How does an antibody hold a surface where a run of acidic side chains adjoins small nonpolar residues and a histidine-rich loop? Carboxylates give up water reluctantly, while nonpolar patches need a close fit. That is the problem posed by this site on a transposase family protein from Gordonia alkanivorans.

The target sequence, possibly a single domain, is: MLKIENLVVLGVGVEDDDDGQLLVVSVRAKRGQDSRCPHCRRRRPGYDRSHHPRRWRHLDLGGMRCYLQGHIGRVDCSLHGVVTEHVPWARPAAKMTRRFDDTVAWLAA

The starting antibody Fv is: VH: EVQLVESGGGLVQPGGSLRLSCAASGFAFNSLRIHWVRQAPGKGLEWVAYIRQKRFYISYADSVKGRFTISADTSKNTAYLQMNSLRAEDTAVYYCARGPYITYEGYSNAFAYWGQGTLVTVSS VL: DIQMTQSPSSLSASVGDRVTITCRASQSIGDYLAWYQQKPGKAPKLLIYSASYLQSGVPSRFSGSRSGTDFTLTISSLQPEDFATYYCQQYFLSPRRTFGQGTKVEIK

The two are predicted to dock like this:
């Protein structure tokens, strides 16, 4: 159960690494929320797309480590140039989801 | 360079036992994670067993559960498959395999690394 | 267990032909599917992972795609070194794995 607005769940898998099992949730932005400049939030022409999906660490789900996984690209913004598209579930360049970062900040307060 | 090398195959009678080894090198993770996959002559691939040494975990295919035991010696970076109560249908080339090194950008559990295989023949 | 049904069991083709091999999962497995090539006397070699991603060092004539629970491996222009047996593999609920029964690609 992901409580993140503006995303679509495409599938769920269970993987195993050196630290145990982990949940991988494949996602994309909702239609209309894709291909946006992260600065002005307006839709812009696509510039490219990554070959490999990117992962963001999310809050543990059911005691299992959880990652969101998705393909993102860059857009050609008339105001801000070629930039990585806005990702609804994460801040620019973040390795964790917005919910993960907000939870860590709350606990440190 | 990542390498996996199997050894210990041979001819054995039904009901007999044999221990296979899978020596791993080129991995720098202080943990051993190995799958065994077998292939009967002229047949397809069948997953057999798995060991993860860190946070110890073992899994077996139903066809070998109770007869095969997987173990590891991390000091030698080697996994073992102890095969007991062997049957004719266990005749196969046995491979060890694993996925690639995990980077924080992505992960794949597909088998990028395979050993050369070791033949086990169970025949009276 | 998740069953993988691969077709055809074998095919004959000439160098330069477009070859298509299919694999169907008995349930949804998302993109958790790999394709392997195996030549006689050799270990399998990973070609495609996550249904459509080309493994490093694999020629671009190989491609993979997914439609629901149906997966396809395509060789756009068959080369002499591509005569081999091909296997699909699901890895949806690690660590367990299930392979298709294989497709032998033979020279016509």
């Amino acid at each position: 159960m992901l409580k993140i607005e503006n995303l679509v769940v495409l599938g769920v898998g269970v993987e195993d690494d050196d630290d145990g099992q982990l949940l991988v949730v494949s996602v994309r932005a909702k239609r209309g929320q894709d291909s946006r400049c992260p600065h002005c939030r307006r839709r812009r022409p696509g510039y490219d797309r990554s070959h490999h999906p990117r992962r963001w660490r999310h809050l543990d789900l059911g005691g299992m480590r959880c990652y969101l996984q998705g393909h993102i690209g860059r857009v050609d913004c008339s105001l801000h140039g070629v930039v990585t598209e806005h990702v609804p579930w994460a801040r620019p360049a973040a390795k964790m989801t917005r919910r993960f970062d907000d939870t860590v900040a709350w606990l440190a307060a | 360079e990542v390498q996996l090398v199997e050894s210990g195959g041979g001819l054995v009678q039904p009901g007999g036992s044999l221990r296979l080894s899978c020596a791993a090198s080129g991995f720098a993770f202080n943990s051993l994670r190995i799958h065994w996959v077998r292939q009967a002559p002229g047949k397809g691939l069948e997953w057999v067993a798995y060991i993860r040494q860190k946070r110890f975990y073992i899994s077996y295919a139903d066809s070998v559960k109770g007869r095969f035991t997987i173990s590891a010696d991390t000091s030698k970076n080697t996994a073992y498959l102890q095969m007991n109560s062997l049957r004719a249908e266990d005749t196969a080339v046995y491979y060890c395999a694993r996925g690639p090194y995990i980077t924080y950008e992505g992960y794949s559990n597909a088998f990028a690394y395979w050993g050369q295989g070791t033949l086990v023949t169970v025949s009276s | 267990d998740i069953q993988m049904t691969q077709s055809p069991s074998s095919l004959s083709a000439s160098v330069g032909d477009r070859v298509t091999i299919t694999c169907r999962a008995s349930q949804s497995i998302g993109d958790y599917l790999a394709w392997y090539q195996q030549k006689p006397g050799k270990a399998p070699k990973l070609l495609i992972y996550s249904a459509s991603y080309l493994q490093s060092g694999v020629p671009s004539r190989f491609s993979g795609s997914r439609s629901g629970t149906d997966f396809t491996l395509t060789i756009s222009s068959l080369q002499p070194e591509d005569f081999a047996t091909y296997y699909c593999q699901q890895y949806f609920l690690s660590p367990r794995r299930t392979f298709g029964q294989g497709t032998k690609v033979e020279i016509k």

Structures here are modeled, so every effect on binding is a prediction and none is a measurement. Numbering is sequential along each chain. Antibody residues are marked heavy or light, and all others belong to the target. Each variant is compared with the template, the best design so far.

At the start, heavy CDR-H1 and CDR-H2 face the acidic stretch Asp16 to Asp19. Light Tyr32 lies over Gly13 and Glu15, and light Tyr53 meets the loop around His52.

Q: What happens with heavy p.Tyr50Phe + heavy p.Gly106Leu?

A: The pair is predicted to be neutral, and the template stays. Heavy Tyr50 in CDR-H2 hydrogen bonds to Asp16, whereas phenylalanine, lacking the hydroxyl, only grazes it. The leucine in CDR-H3 finds no lasting partner. The hydrogen bond seems dispensable here, perhaps offset by a new salt bridge from heavy Arg98 to Asp18.

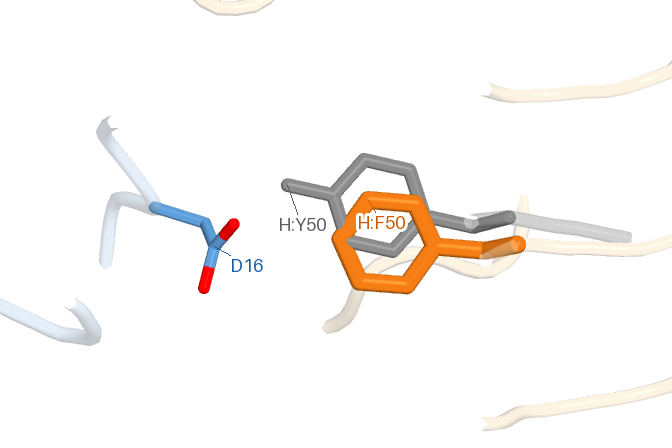
Heavy p.Tyr50Phe beside Asp16, with the old side chain gray, the new one orange and target residues blue. The close-ups each come from a single predicted structure, whose polar contacts are dashed; the text goes by what most predictions agree on, which may be fewer bonds.

Q: What about aromatic rings in CDR-H3, with heavy p.Glu105Tyr + heavy p.Gly106Trp?

A: Predicted affinity is about the same, so neither is kept. The tryptophan rests against Arg55, which the glycine only brushed, but the tyrosine makes no consistent contact. Meanwhile, light-chain hydrogen bonds to Val14 and Gln21 disappear, possibly cancelling any gain.

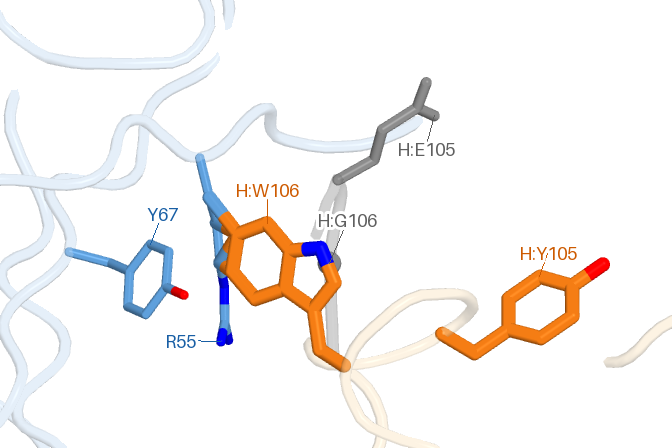
Heavy p.Glu105Tyr + heavy p.Gly106Trp with Arg55 and Tyr67, the old binder laid onto the new pose.

Q: How does heavy p.Tyr101Lys + light p.Gly30Ile fare?

A: It is predicted to improve binding and becomes the template. Neither old residue held the target. The isoleucine in CDR-L1 now covers Gly11 and Val12, a nonpolar patch suited to a branched hydrocarbon. The lysine in CDR-H3 brings positive charge just within reach of Asp18. Either could contribute.

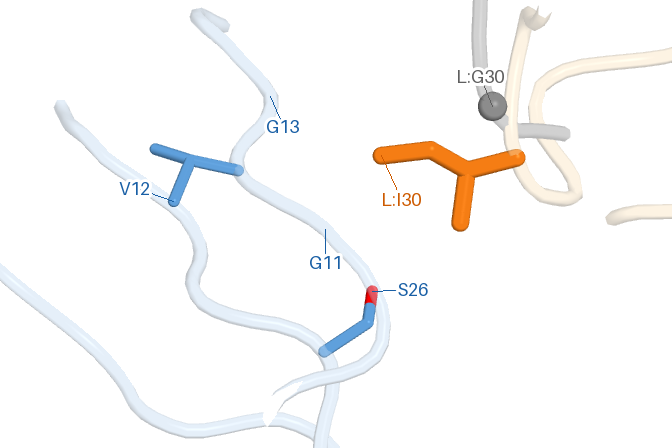
Light p.Gly30Ile with Gly11, Val12, Gly13 and Ser26.

Q: What if CDR-L1 takes positive charges, through light p.Ile30Arg + light p.Tyr32Lys?

A: Computed binding goes down sharply, and the template stands. The variant cannot be placed reliably, so we can only reason from what is removed: the isoleucine over Val12, and a ring that covers Gly13 and hydrogen bonds to Glu15. Flexible, charged side chains probably match this partly nonpolar strand poorly.

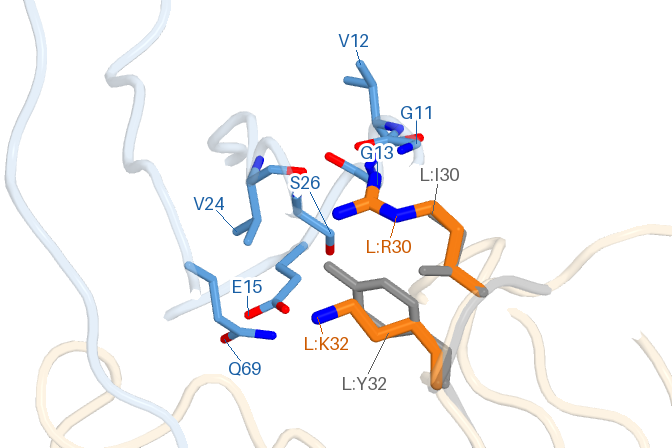
Light p.Ile30Arg + light p.Tyr32Lys laid onto the earlier design's pose, near Gly11, Val12, Gly13 and Glu15.

Q: What follows from heavy p.Tyr50Asn + light p.Tyr49Leu?

A: Predicted affinity is much lower, and both are dropped. The short asparagine loses Asp16, and the leucine, a framework residue, loses the tyrosine's faint touch on His51 to Pro53. Light Tyr53 also lets go of His71. Since phenylalanine was tolerated at heavy 50, the ring may matter more than the hydroxyl, though the light edit could equally be responsible.

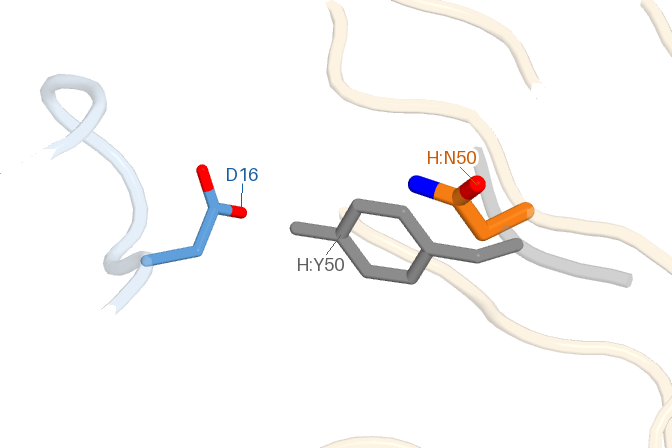
Heavy p.Tyr50Asn beside Asp16.

Q: And light p.Tyr32Ile + light p.Tyr53Lys?

A: This is predicted to impair binding, leaving the template unchanged. Isoleucine only skims Gly13 and Glu15 and cannot make the tyrosine's hydrogen bond. In CDR-L2, lysine keeps His52 and bonds to the Pro53 backbone, but gives up Arg49, His51 and His71. A broad ring seems to cover more at both positions.

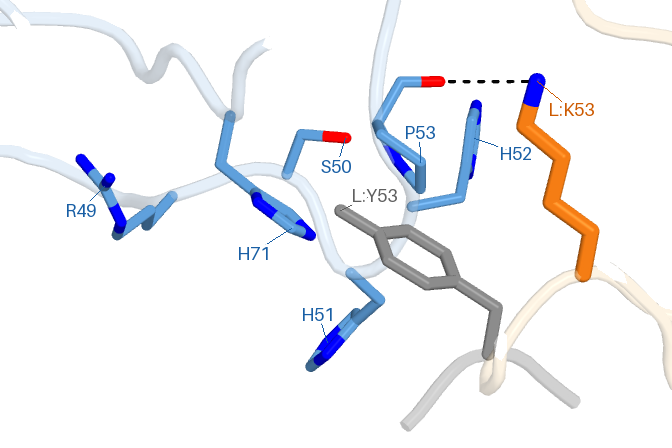
Light p.Tyr53Lys with Arg49, His51, His52, Pro53 and His71.

Q: What do we get from heavy p.Ala110Tyr + light p.Leu93Asp?

A: The combination is expected to reduce affinity greatly and is set aside. No trustworthy complex emerges. Light Leu93 in CDR-L3 lay against Val14, a nonpolar contact that aspartate would hardly replace. Heavy Ala110 had no regular target contact, but a large ring there might disturb CDR-H3.

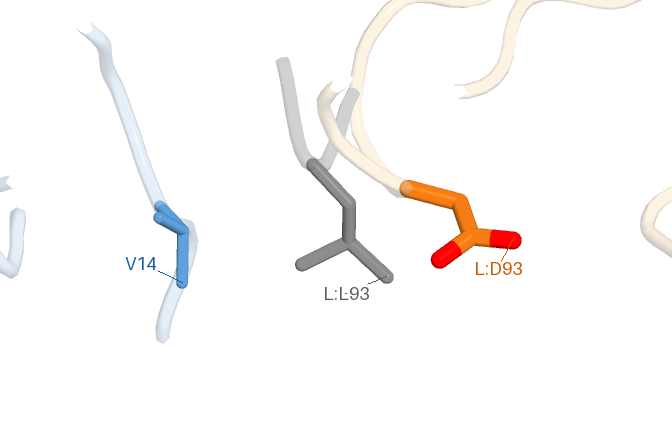
Light p.Leu93Asp beside Val14.

Q: How about heavy p.Arg52Tyr + light p.Tyr53Gly?

A: It is predicted to be strongly deleterious, and the template remains. The model settles on no dependable arrangement. The edits remove a CDR-H2 salt bridge to Asp16 and the whole ring that spans the histidine loop. Weakening both ends of the site may be too much, but their shares cannot be separated.

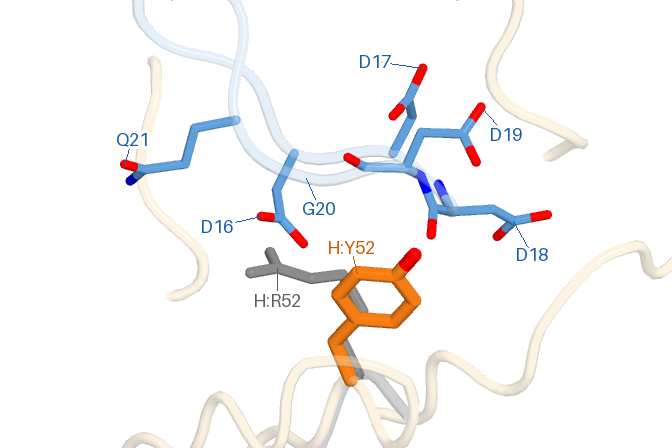
Heavy p.Arg52Tyr laid onto the earlier design's pose, beside Asp16 through Gln21.

Q: What comes of heavy p.Arg52Met + light p.Leu93Asp?

A: Computed binding goes up, and this is the new template. Methionine keeps the arginine's contact with Asp16 and Gly20 without the salt bridge, while the aspartate releases Val14. Heavy Arg33 gains a hydrogen bond to the Asp17 backbone, and heavy Lys101 settles against Asp18. Perhaps those neighbors fit better beside an uncharged side chain, though the contacts do not fully explain the gain. Light Asp93 is evidently tolerable, which turns suspicion for its earlier result toward heavy Tyr110.

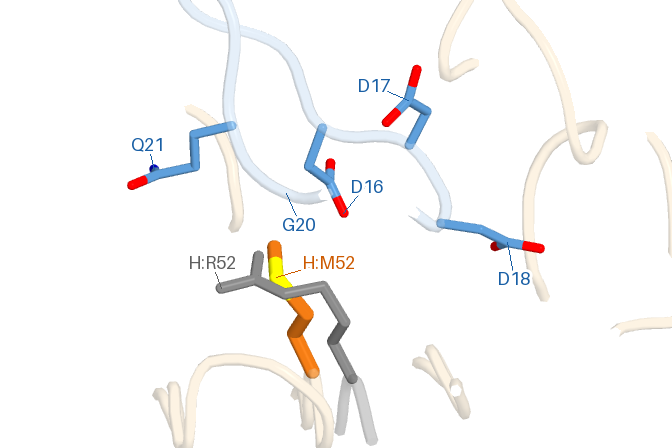
Heavy p.Arg52Met with Asp16, Asp17, Asp18, Gly20 and Gln21.

Q: What do nonpolar side chains do in heavy p.Glu105Met + heavy p.Gly106Ile?

A: They are predicted to impair binding and are not retained. Both old residues lay at the fringe of the site near Pro53. The methionine bonds to His52 only through its backbone, the isoleucine has no stable partner, and heavy Lys101 slips off Asp18. Branching close to the backbone might strain the loop at heavy 106, where leucine and tryptophan were tolerated.

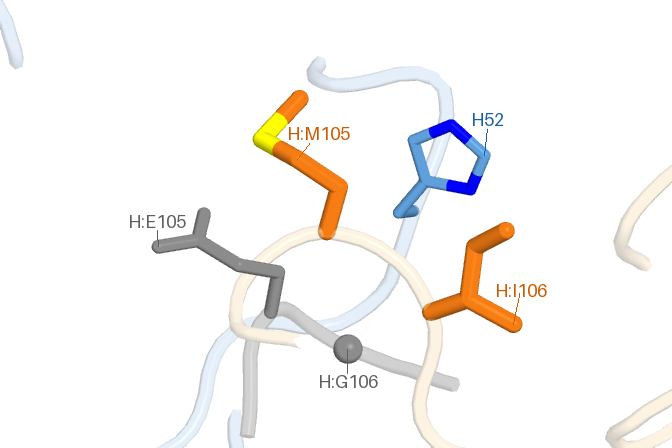
Heavy p.Glu105Met + heavy p.Gly106Ile near His52, the old binder laid onto the new pose.

Q: Where does heavy p.Arg33Ser + light p.Tyr32Lys lead?

A: Predicted affinity falls a long way, so the template holds. Heavy Arg33 in CDR-H1 forms salt bridges with Asp16 and Asp18 and also contacts Asp17; serine reaches only Asp18, by hydrogen bonding. The lysine pairs with Glu15 but uncovers Gly13 and sits near the like charge of Arg55. A new salt bridge apparently cannot repay these costs.

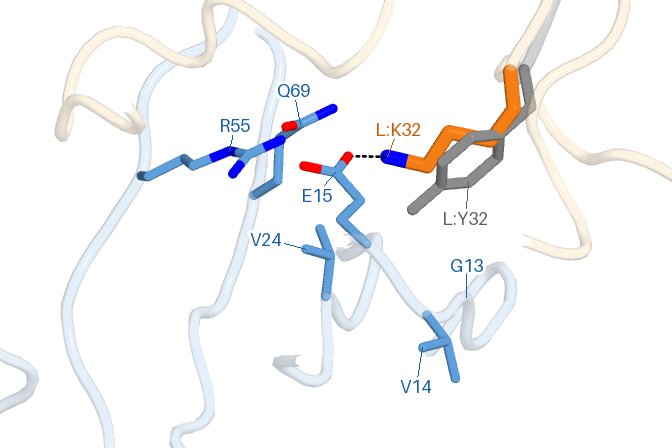
Light p.Tyr32Lys with Gly13, Val14, Glu15 and Arg55.

Q: What if we take heavy p.Met52Arg + light p.Ile30Phe?

A: This is expected to reduce affinity markedly and is not adopted. Arginine restores the salt bridge to Asp16, but heavy Arg33 loses its bond to the Asp17 backbone and heavy Lys101 leaves Asp18. Phenylalanine touches Gly11 but misses Val12. Arginine was present in earlier templates, so a poorly fitting ring at light 30 is a plausible contributor.

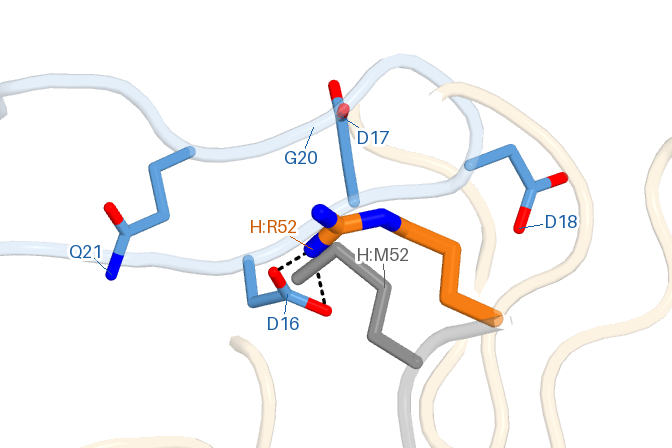
Heavy p.Met52Arg with Asp16, Asp17, Asp18, Gly20 and Gln21.

Q: What is the effect of heavy p.Asn109Leu + light p.Phe92Trp?

A: Computed binding drops steeply, and the template is kept. The variant has no convincing docked position. Heavy Asn109 in CDR-H3 lies against Glu15 and hydrogen bonds to the Asp16 backbone, which a leucine side chain cannot do. Light Phe92 only brushes Val12 to Val14, and tryptophan might crowd that strand.

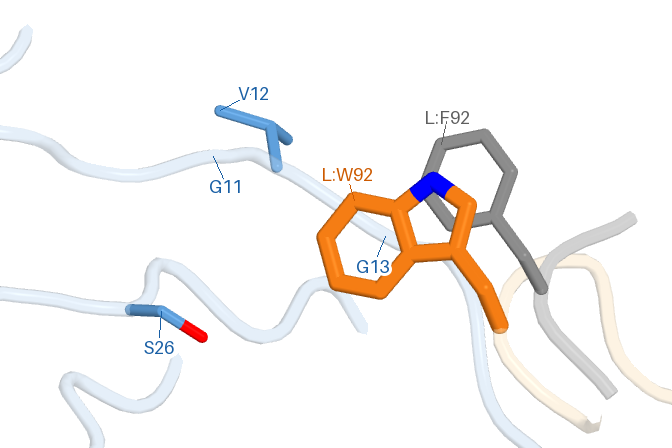
Light p.Phe92Trp with Gly11, Val12, Gly13 and Ser26.

Q: What about heavy p.Phe27Pro + heavy p.Glu105Asp?

A: The edits are predicted to be neutral and are not carried forward. Heavy 27 in CDR-H1 stays clear of the target either way. The aspartate trades glancing contact with His52 and Pro53 for a salt bridge to Lys95. Ion pairs at the rim compete with water, which may be why no gain appears.

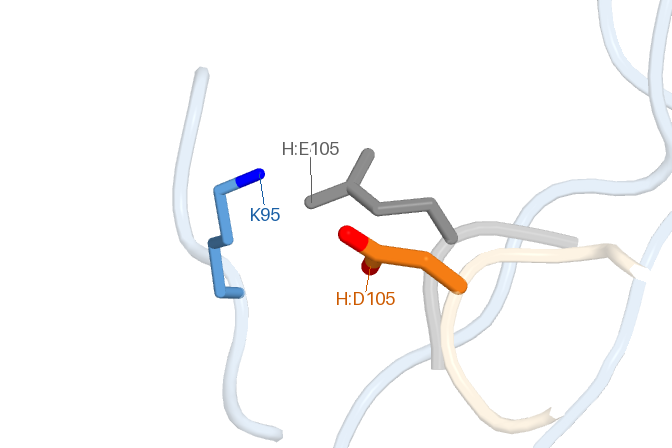
Heavy p.Glu105Asp beside Lys95.

Q: How does CDR-H3 respond to heavy p.Thr103Ser + heavy p.Tyr104Pro?

A: Predicted affinity hardly changes, and neither does the template. The threonine's contact with Asp17 and the tyrosine's with Tyr67 both vanish, while heavy Tyr57 picks up Gln21. This part of the loop seems to contribute little.

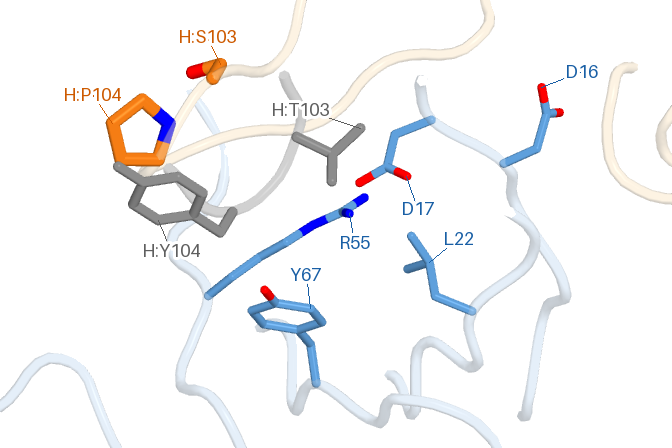
Heavy p.Thr103Ser + heavy p.Tyr104Pro with Asp16, Asp17, Leu22, Arg55 and Tyr67.

Q: What results from heavy p.Ser108Gly + light p.Tyr32Trp?

A: The pair is predicted to be beneficial and becomes the template. Tryptophan gives up the hydrogen bond to Glu15 but extends the ring's coverage from Gly13 and Glu15 to Val14 and Val24. Alongside the lysine and isoleucine variants, this suggests that light 32 favors a wide, flat surface. The glycine in CDR-H3 edges up to Glu15 and Arg55, where serine made no regular contact, and may share the credit.

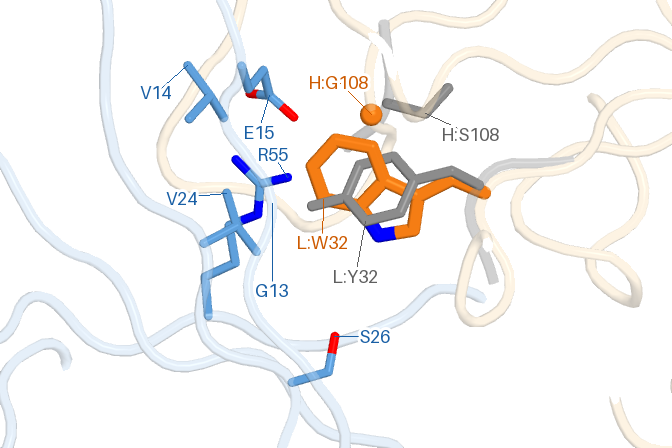
Heavy p.Ser108Gly + light p.Tyr32Trp with Gly13, Val14, Glu15, Val24 and Arg55.

Q: What happens with heavy p.Arg33Gly + heavy p.Gly106Asp?

A: Predicted affinity is far lower, and both edits are discarded. The complex cannot be modeled with confidence. Glycine removes the side chain that lies along Asp16 and Asp17 and pairs with Asp18, while aspartate adds charge near Pro53, Arg55 and Gln69. Both variants lacking heavy Arg33 fare badly, which suggests an anchoring role, although each has a second edit.

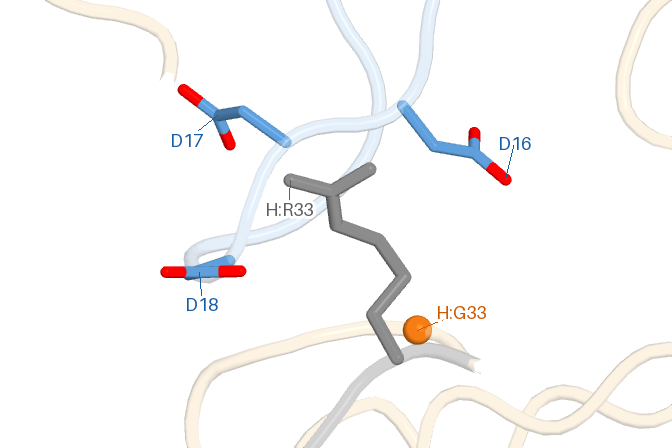
Heavy p.Arg33Gly laid onto the earlier design's pose, beside Asp16, Asp17 and Asp18.

The best design overall carries heavy p.Arg52Met + heavy p.Tyr101Lys + heavy p.Ser108Gly + light p.Gly30Ile + light p.Tyr32Trp + light p.Leu93Asp. Its predicted binding is far better than that of the starting antibody, and the modeled interface is moderately confident.

Its sequence is: VH: EVQLVESGGGLVQPGGSLRLSCAASGFAFNSLRIHWVRQAPGKGLEWVAYIMQKRFYISYADSVKGRFTISADTSKNTAYLQMNSLRAEDTAVYYCARGPKITYEGYGNAFAYWGQGTLVTVSS VL: DIQMTQSPSSLSASVGDRVTITCRASQSIIDWLAWYQQKPGKAPKLLIYSASYLQSGVPSRFSGSRSGTDFTLTISSLQPEDFATYYCQQYFDSPRRTFGQGTKVEIK

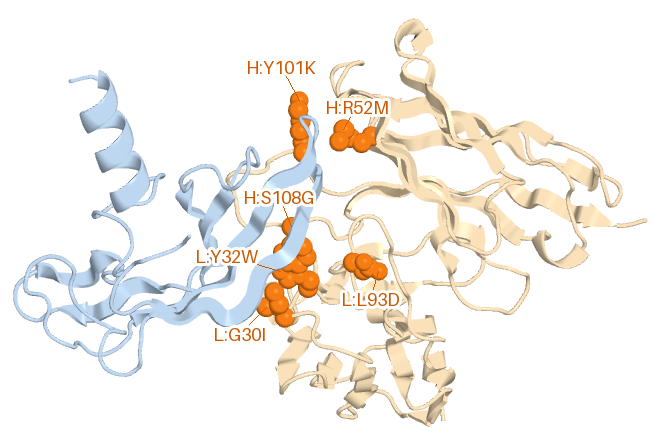
The whole final complex, with the target pale blue, the binder pale orange and side chains that differ from the start as orange spheres.

So what does this target want? With edits always made in pairs, individual roles remain inferences. At the acidic stretch, the predictions favor arginine at heavy 33, with heavy Lys54 and heavy Arg98 supplying further salt bridges. They also favor a ring at heavy 50 and asparagine at heavy 109 to meet the Asp16 backbone. Heavy 52 can be an uncharged methionine, so not every nearby position needs a positive charge.

Along the strand from Gly11 to Glu15, the predictions favor nonpolar cover: isoleucine at light 30 and a large aromatic, best tryptophan, at light 32. At the histidine loop they favor tyrosine at light 53, which offers both a ring and a hydrogen bond. They argue against positive charges at light 30 and 32, against shrinking heavy 33 or replacing light Tyr53, and against expecting gains from extra bulk at heavy 105 and 106.